# Editing an antibody against a glutaredoxin family protein, one variant at a time

The target is a glutaredoxin family protein, and the sequence shown may be one domain of it.

Target sequence: MSEITLTLIGKPGCHLCDDAEAVVATVVKALPEQNIAVEELSIEDDKELFDSYWDQIPVLLINGKVHNYWRIDPERLTTALKELS

The binder is an antibody Fv, a heavy and a light variable domain, numbered here sequentially along each chain.

Starting binder sequence: VH: QVQLVQSGAEVKKPGASVKVSCKASGYTSTRYEIHWVRQAPGQGLEWMGTIFYGSGKPNYAQKFQGRVSMTRDTSTSTVYMELSSLRYEDTAVYYCARQDGYYDYDSSGSYIFAMQYWGQGTLVTVSS VL: QSVLTQPASVSGSPGQSITISCTGTSSDVGLLSYVSWYQQHPGKAPKLMIYEVSKRPSGVSSRFSGSKSGNTASLTISGLQAEDEADYYCFSEVNPDYLVFGGGTKLTVL

In silico complex, binder last:
Amino acid sequence: MSEITLTLIGKPGCHLCDDAEAVVATVVKALPEQNIAVEELSIEDDKELFDSYWDQIPVLLINGKVHNYWRIDPERLTTALKELS
Amino acid sequence: QVQLVQSGAEVKKPGASVKVSCKASGYTSTRYEIHWVRQAPGQGLEWMGTIFYGSGKPNYAQKFQGRVSMTRDTSTSTVYMELSSLRYEDTAVYYCARQDGYYDYDSSGSYIFAMQYWGQGTLVTVSS
Amino acid sequence: QSVLTQPASVSGSPGQSITISCTGTSSDVGLLSYVSWYQQHPGKAPKLMIYEVSKRPSGVSSRFSGSKSGNTASLTISGLQAEDEADYYCFSEVNPDYLVFGGGTKLTVL
């Protein structure tokens, strides 16, 4: 079964990161037929993540590829996920 | 007030390289992107790539991948775009443009995620 | 490949309203959710007029408004004035490695 992995990279206390989490949760909930795994990572926990993304968070990756920096549009994310299924 | 000042016009031969600078001044954070956009004579705007100023991480348009390099020097608040293996069709005005990024998350600032501040442009002429 | 299509030219008389379109392909639903619009007078750098579809930065006249419907974004200029005569470009992100301008629209004020 094909699995889509969403990786949301942020940090605690980041308001845009909280907004991005809410968008991802809403979109995933609206697509119950799809096999979607969501992981949330913090730049505070991983030096490689910090070095890569500190000035770009929140970052959403779809299967390891950057989808968006800073903000996530629910229509764009929904479309991208539907195209992968 | 943010200002972007670019280096002066250049004349280059085919096969050479050019390095254009873009220096920022004014009160500014380190959380922004610099886009490079060019415009050939009589033509539209063409996006070349972006560099995140803080990390120095670039994203290049596929058309320019392998010929373009974007770097920055935080000690002088300057971003550079270098285009190699120049051709006649690379004759254009080259612009740097700043897009503000995420502000400090302990403030409720409004963000403009668009190219709000532009340099004056740098004419690069490729001529034999 | 996603392409933003604009009319090559539009024209209007002083005081009228005009609209400049920017159309993506049907496969690019959501492409224009963050569209921005730039005005460029001859010999000058572009100026940001509209971002995120319909937002105006400080210092841009309320005569400029933006909207989106389906795969088409629109820039509307009301109360047309002579200084509005310029080239206008839409701009959007297809993905982080592919940001694209529309082909540009020359606005003539007659």
């Amino acid at each position: 079964m094909s699995e889509i992995t969403l990786t949301l990279i942020g940090k605690p206390g980041c308001h845009l990161c909280d907004d991005a989490e809410a968008v991802v949760a809403t979109v995933v909930k609206a697509l119950p037929e799809q096999n979607i795994a969501v992981e949330e990572l913090s730049i505070e926990d991983d030096k490689e993540l910090f070095d890569s993304y500190w000035d770009q968070i929140p970052v959403l990756l779809i299967n390891g590829k950057v989808h968006n920096y800073w903000r996530i549009d629910p229509e764009r994310l929904t479309t991208a996920l539907k195209e992968l299924s | 007030q943010v200002q972007l000042v670019q280096s002066g016009a250049e004349v280059k031969k085919p096969g050479a390289s050019v390095k254009v600078s873009c220096k920022a001044s004014g009160y500014t954070s380190t959380r922004y992107e610099i886009h490079w956009v060019r415009q050939a004579p009589g033509q539209g705007l063409e996006w070349m790539g972006t560099i995140f100023y803080g990390s120095g991480k670039p994203n290049y348009a596929q058309k320019f991948q392998g010929r373009v390099s974007m770097t920055r020097d935080t000690s002088t608040s300057t971003v550079y775009m270098e285009l190699s293996s120049l051709r006649y069709e690379d004759t254009a005005v080259y612009y740097c443009a700043r897009q503000d990024g995420y502000y400090d998350y302990d403030s409720s600032g409004s963000y403009i995620f668009a190219m709000q501040y532009w340099g004056q442009g740098t004419l690069v002429t490729v001529s034999s | 490949q996603s392409v933003l299509t604009q009319p090559a030219s539009v024209s209007g008389s002083p005081g009228q309203s005009i609209t400049i379109s920017c159309t993506g392909t049907s496969s690019d639903v959501g492409l224009l959710s963050y569209v921005s619009w730039y005005q460029q007078h001859p010999g000058k750098a572009p100026k940001l007029m509209i971002y995120e579809v319909s937002k105006r930065p400080s210092g841009v006249s309320s005569r400029f408004s933006g909207s989106k419907s389906g795969n088409t974004a629109s820039l509307t200029i009301s109360g047309l004035q002579a200084e509005d005569e310029a080239d206008y470009y839409c701009f959007s992100e297809v993905n982080p490695d592919y940001l694209v301008f529309g082909g540009g629209t020359k606005l003539t004020v007659l």

All structures and binding outcomes below were computed from predicted interfaces; none has been measured.

## Heavy G101I/F113W

The first variant carried two mutations in the third heavy-chain loop, CDR-H3. G101 only grazed the target's W70, while F113 lay against the target's W70 and R71. G101I swapped a bare glycine for a branched, greasy side chain, and F113W enlarged an aromatic one.

The G101I/F113W variant was predicted to engage the target less strongly than the parent sequence did, so the parent was kept. The model did not place either new side chain reliably, so there are no new contacts to read. Both mutations added bulk, which may have crowded the loop, but this variant cannot say which one mattered.

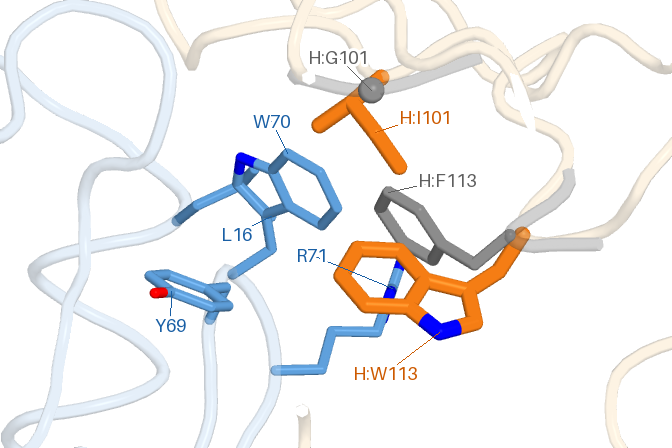
Close-up of heavy G101I and F113W near the target's L16, Y69, W70 and R71, with old side chains in gray, new ones in orange and target residues in blue. These views use one predicted model apiece and draw its polar contacts as dashes; some don't hold up in repeat predictions, and the text doesn't count them.

## Heavy F52I

F52 sits in CDR-H2, where its ring covered a broad patch of the target: D55, Q56, Y69 and W70. F52I replaced the flat ring with a smaller, branched aliphatic side chain.

With F52I, this binder was predicted to grip the target far worse, and the mutation was dropped. No dependable placement came out for I52, so the contacts do not explain the size of the loss. Isoleucine is smaller than phenylalanine and may have covered less of the patch, though that is only a guess.

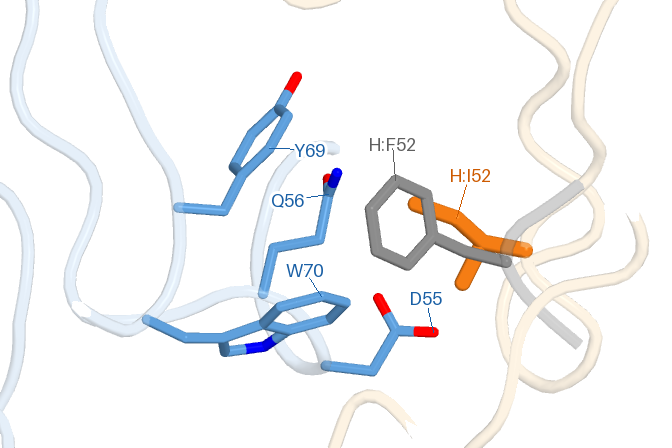
Close-up of heavy F52I near the target's D55, Q56, Y69 and W70.

## Light L99R

L99 lies in CDR-L3 of the light chain and had no steady contact with the target. L99R put a long, positively charged side chain in place of a greasy one.

Assuming the binder acquired L99R, the complex with the target was predicted to be more stable. The mutation was carried forward into the new parent sequence. In the model, R99 formed a hydrogen bond to the target's Y69, and heavy E33 gained one to the same tyrosine. The likely reason is polarity: arginine's side chain can hydrogen-bond, and leucine's cannot.

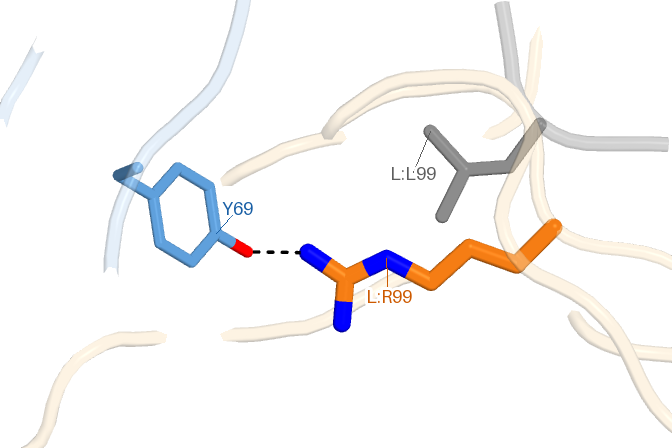
Close-up of light L99R near the target's Y69.

## Heavy G54A/F113W

This variant brought F113W back, now on the L99R parent and paired with a mutation in CDR-H2. G54 grazed the target's W54 and D55. F113 lay against the target's L16, W70 and R71. G54A added a single methyl group.

The G54A/F113W variant was expected to engage the target less strongly than the parent sequence did, and neither mutation was kept. Yet A54 now rested against the target's W54, and W113 held on to all three of F113's neighbors. The contacts therefore do not account for the loss. Extra bulk in a tight interface is one possibility, and the two mutations cannot be separated.

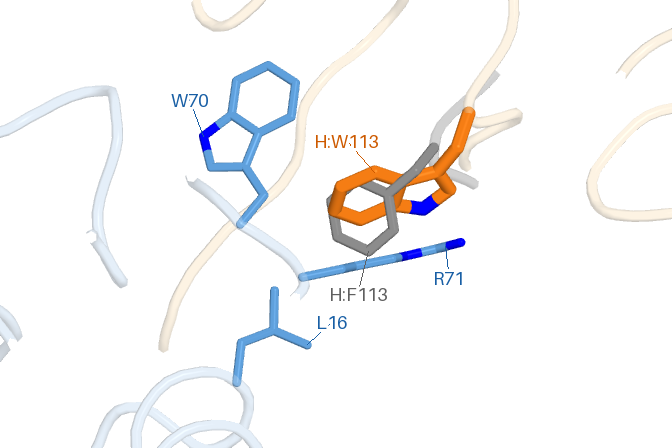
Close-up of heavy F113W near the target's L16, W70 and R71.

## Heavy S107G

S107, in CDR-H3, made only slight contact with the target's H15. S107G removed its side chain altogether.

With S107G, this binder was predicted to grip the target worse, and the parent sequence stood. G107 had no steady contact with the target, although light P96 picked up packing against the target's V66. Losing the small serine side chain beside H15 may have contributed, but so slight a contact is a thin explanation.

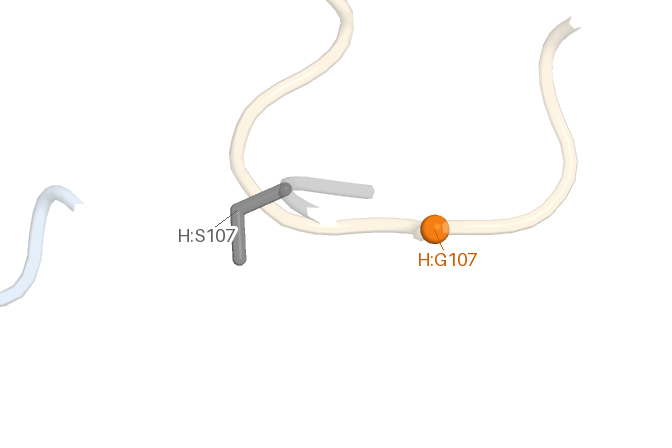
Close-up of heavy S107G, with the old binder laid onto the new pose and no target residue close enough to be drawn.

## Heavy S55E

S55, in CDR-H2, was bonded twice to the target's D55: one hydrogen bond came from its backbone and another from its side chain. S55E replaced this small, neutral residue with a longer, negatively charged one.

Assuming the binder acquired S55E, the complex with the target was predicted to be far less stable, and the mutation was rejected. The model gave no trustworthy position for E55. Charge offers a plausible reason: glutamate and the target's aspartate are both normally negative, so they should repel each other where serine could hydrogen-bond.

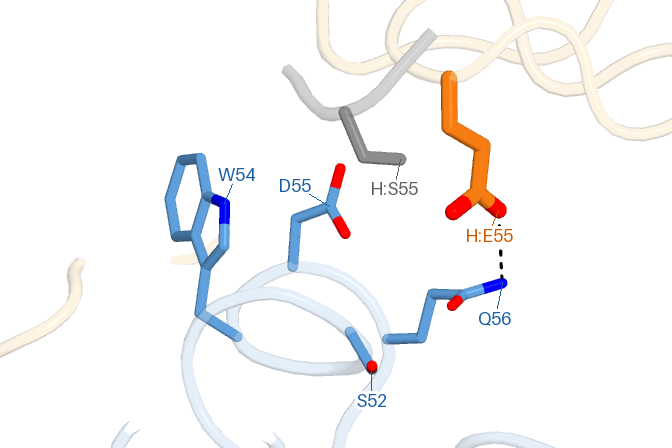
Close-up of heavy S55E near the target's S52, W54, D55 and Q56.

## Heavy Y111G with light Y34P

This variant paired a mutation in each chain. Heavy Y111, in CDR-H3, had no steady contact with the target. Light Y34, in CDR-L1, lay against the target's R71 and D73. Y111G stripped away a large side chain, and Y34P exchanged an aromatic ring for a compact proline.

The Y111G/Y34P variant was predicted to engage the target far less strongly than the parent sequence did, so both mutations were left behind. The whole pose shifted. P34 stayed against D73 but lost R71, and heavy F52 lost its packing on the target's D55. New contacts appeared on the light chain: L31 against T79, P96 against V66, and a hydrogen bond from the backbone of E93 to R76. They did not offset the predicted loss. The missing ring beside R71 may be part of the reason, but Y111G changed at the same time.

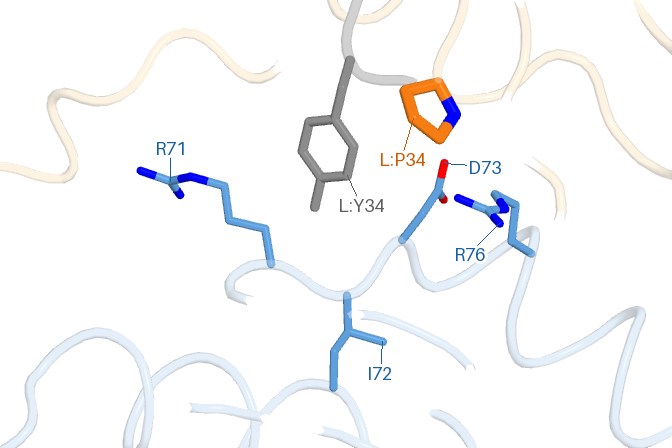
Close-up of light Y34P near the target's R71, I72, D73 and R76.

## Light S33L

S33, in CDR-L1, both touched the target's D73 and hydrogen-bonded to it. S33L put a larger, nonpolar side chain there.

With S33L, this binder was expected to grip the target worse, and the parent sequence was retained. L33 still lay against D73, but the hydrogen bond was gone. That fits the chemistry: leucine's side chain cannot hydrogen-bond, and it makes a poor partner for a charged aspartate.

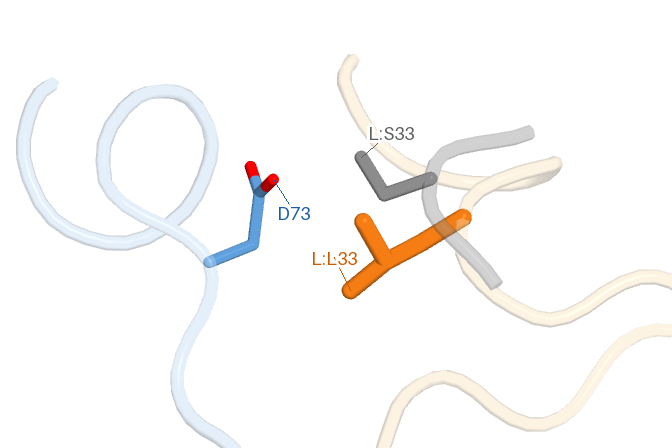
Close-up of light S33L near the target's D73.

## Heavy Y111W

Here heavy Y111 was mutated alone. As before, it had no steady contact with the target. Y111W kept the aromatic character but made the side chain bulkier.

Assuming the binder acquired Y111W, the complex with the target was predicted to be less stable, and the mutation was not adopted. W111 made no steady contact either. The one recorded difference was elsewhere: light V94 lost the hydrogen bond from its backbone to the target's R76. The contacts do not show how the two are linked, though the larger ring may have disturbed its surroundings.

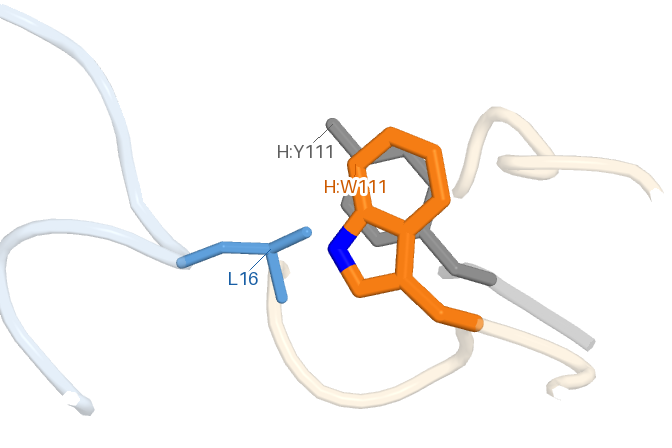
Close-up of heavy Y111W near the target's L16.

## Heavy Y102N

Y102, in CDR-H3, now just brushed the target's G13 and C14. In the starting binder it had rested against the target's L16. Y102N replaced a big aromatic side chain with a short, polar amide.

The Y102N variant was predicted to engage the target far more strongly than the parent sequence did, and it became the new parent. N102 lay against the target's L16, and its side chain hydrogen-bonded to the backbone of I57. Nearby, heavy R31 gained contact with D55, while Y105 packed against C14 and formed a backbone-to-backbone hydrogen bond with H15. A likely reason is that the smaller asparagine let the loop settle closer while supplying a polar group for the target's backbone.

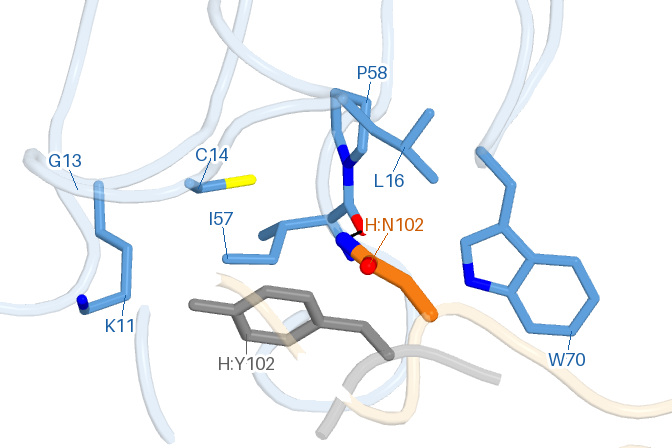
Close-up of heavy Y102N near the target's K11, G13, C14, L16, I57, P58 and W70.

## Heavy F52L with light E93V

This variant returned to heavy position 52 and added a mutation in CDR-L3. F52 still covered the target's D55, Q56, Y69 and W70. Light E93 grazed the target's N68 and R76. F52L brought in a smaller aliphatic side chain, and E93V swapped a negative charge for a small, greasy group.

With F52L/E93V, this binder was predicted to grip the target better, and both mutations were carried forward. L52 kept only Q56 and W70, but heavy N59 gained a hydrogen bond to Y69. Around the target's R76, the backbones of V93 and D28 now hydrogen-bonded, as did the side chain of S92, while the bond from V94's backbone disappeared. Heavy Q99 also lost W70, and light S33 lost its packing on D73. The smaller leucine may have made room for N59, but the gain belongs to the pair. It also shows that an aromatic ring at position 52 was not essential in this setting.

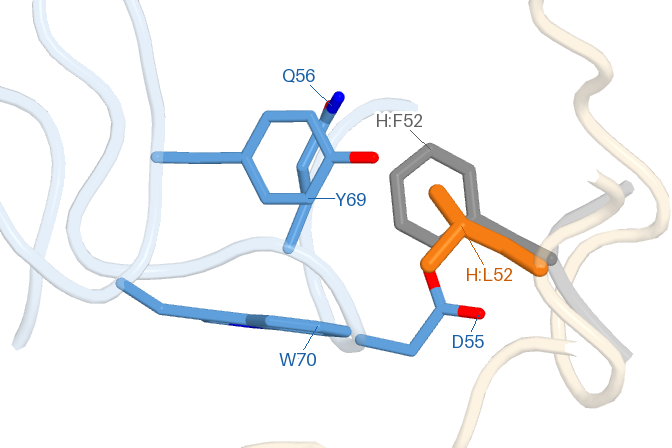
Close-up of heavy F52L near the target's D55, Q56, Y69 and W70.

## Heavy E33D with light S33M

Both chains have a position 33, and this variant changed both. Heavy E33, in CDR-H1, hydrogen-bonded to the target's Y69 and lay against W70. Light S33 hydrogen-bonded to the target's D73. E33D kept the negative charge on a shorter side chain, and S33M replaced a small polar group with a long, largely nonpolar one.

Assuming the binder acquired E33D/S33M, the complex with the target was predicted to be far less stable, so the parent sequence was kept. Neither new side chain was placed with confidence. Methionine is poorly suited to replacing serine's hydrogen bond to D73, which agrees with the S33L result, but the shorter aspartate may also have cost something.

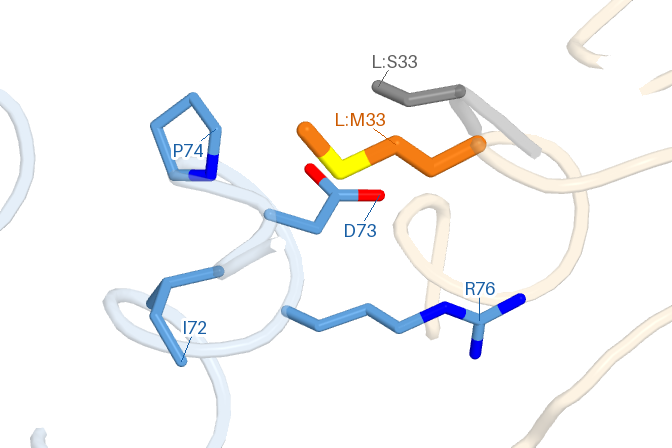
Close-up of light S33M, laid onto the earlier design's pose, near the target's I72, D73, P74 and R76.

## Heavy F113I with light G30Q

Heavy F113 was still set against the target's L16, W70 and R71. Light G30, in CDR-L1, had no steady contact. F113I traded the ring for a smaller aliphatic group, and G30Q added a polar side chain.

The F113I/G30Q variant was expected to engage the target far less strongly than the parent sequence did, and it was discarded. I113 touched only R71, and Q30 touched nothing steadily. Heavy Y111 moved onto W70, and light Y34 hydrogen-bonded to the backbone of D73. Against that, heavy R31 lost D55, and the bonds from S92 and V93 to R76 vanished. The smaller side chain at 113 probably covered less of the target, though G30Q may share the blame.

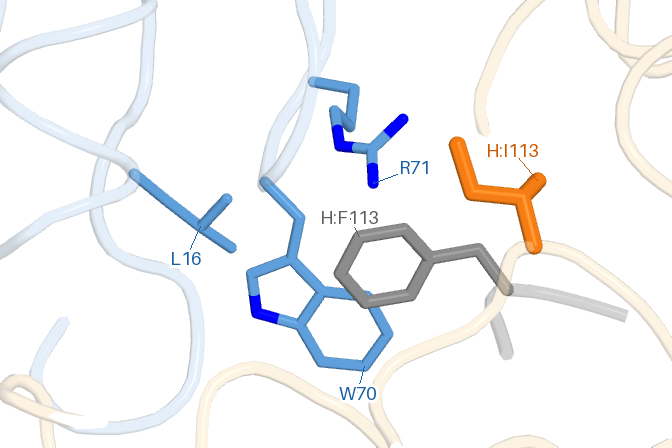
Close-up of heavy F113I near the target's L16, W70 and R71.

## Light G30R/E52V

This variant changed G30 again, this time to a positively charged arginine. It also altered E52 in CDR-L2, which formed a salt bridge with the target's R71. E52V removed that negative charge.

With G30R/E52V, this binder was predicted to grip the target far worse, and neither mutation was kept. The model settled on no clear position for either side chain. Losing the charge that paired with R71 is a likely contributor, although G30R was not tested apart from it.

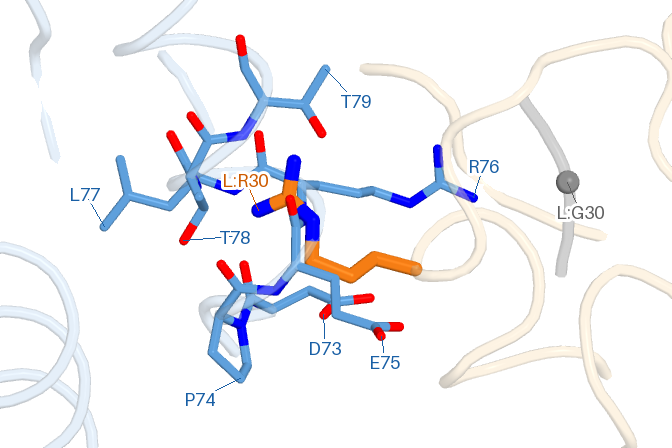
Close-up of light G30R, laid onto the earlier design's pose, near the target's D73, P74, E75, R76, L77, T78 and T79.

## Heavy F113M

Finally, F113 was mutated by itself. It lay against the target's L16, W70 and R71, and F113M substituted a flexible, unringed side chain.

Assuming the binder acquired F113M, the complex with the target was predicted to be less stable, and the parent sequence remained. M113 kept W70 and R71 but lost L16. At R76, light D28 gained a salt bridge while S92 lost its hydrogen bond. Methionine is greasy enough for this spot, but it lacks the aromatic ring, which probably suited the neighboring tryptophan and arginine better.

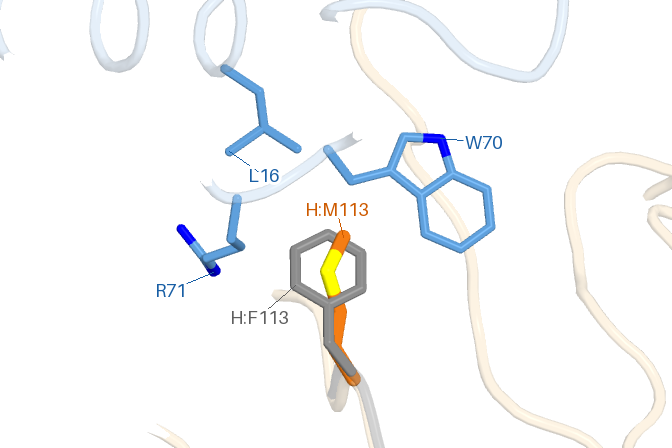
Close-up of heavy F113M near the target's L16, W70 and R71.

## The final design

The best design combined heavy F52L and Y102N with light E93V and L99R. It was predicted to bind far more strongly than the starting binder.

Final binder sequence: VH: QVQLVQSGAEVKKPGASVKVSCKASGYTSTRYEIHWVRQAPGQGLEWMGTILYGSGKPNYAQKFQGRVSMTRDTSTSTVYMELSSLRYEDTAVYYCARQDGNYDYDSSGSYIFAMQYWGQGTLVTVSS VL: QSVLTQPASVSGSPGQSITISCTGTSSDVGLLSYVSWYQQHPGKAPKLMIYEVSKRPSGVSSRFSGSKSGNTASLTISGLQAEDEADYYCFSVVNPDYRVFGGGTKLTVL

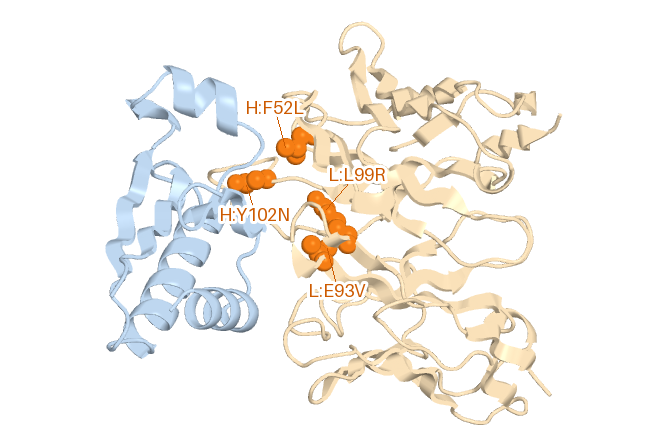
The whole final complex, with the target in pale blue, the binder in pale orange and the side chains that differ from the start as orange spheres.

## What this target wants from a binder

The predictions favor phenylalanine at heavy 113, against the target's L16, W70 and R71. Methionine alone was weaker there, and tryptophan and isoleucine also fell short, though always alongside another mutation. At heavy 52, leucine was accepted together with light E93V, while isoleucine fared far worse in the starting binder.

Near the target's D55, they favor a small, neutral hydrogen-bonder such as heavy S55, and they warn against adding negative charge. Heavy N102 suits its place by being compact and polar, resting on L16 while reaching the backbone of I57. Heavy E33 and light R99 both hydrogen-bond to Y69; shortening E33 looked risky, but only in a paired variant.

On the light chain, position 33 calls for a small polar residue facing D73, not a greasy one. An acidic residue at 52 suits R71, and an aromatic one at 34 appears useful, though both lessons come from paired variants. Contact with a residue is not the only thing to protect, either: heavy Y111 had no steady contact when Y111W was tried, yet the change was still predicted to weaken binding.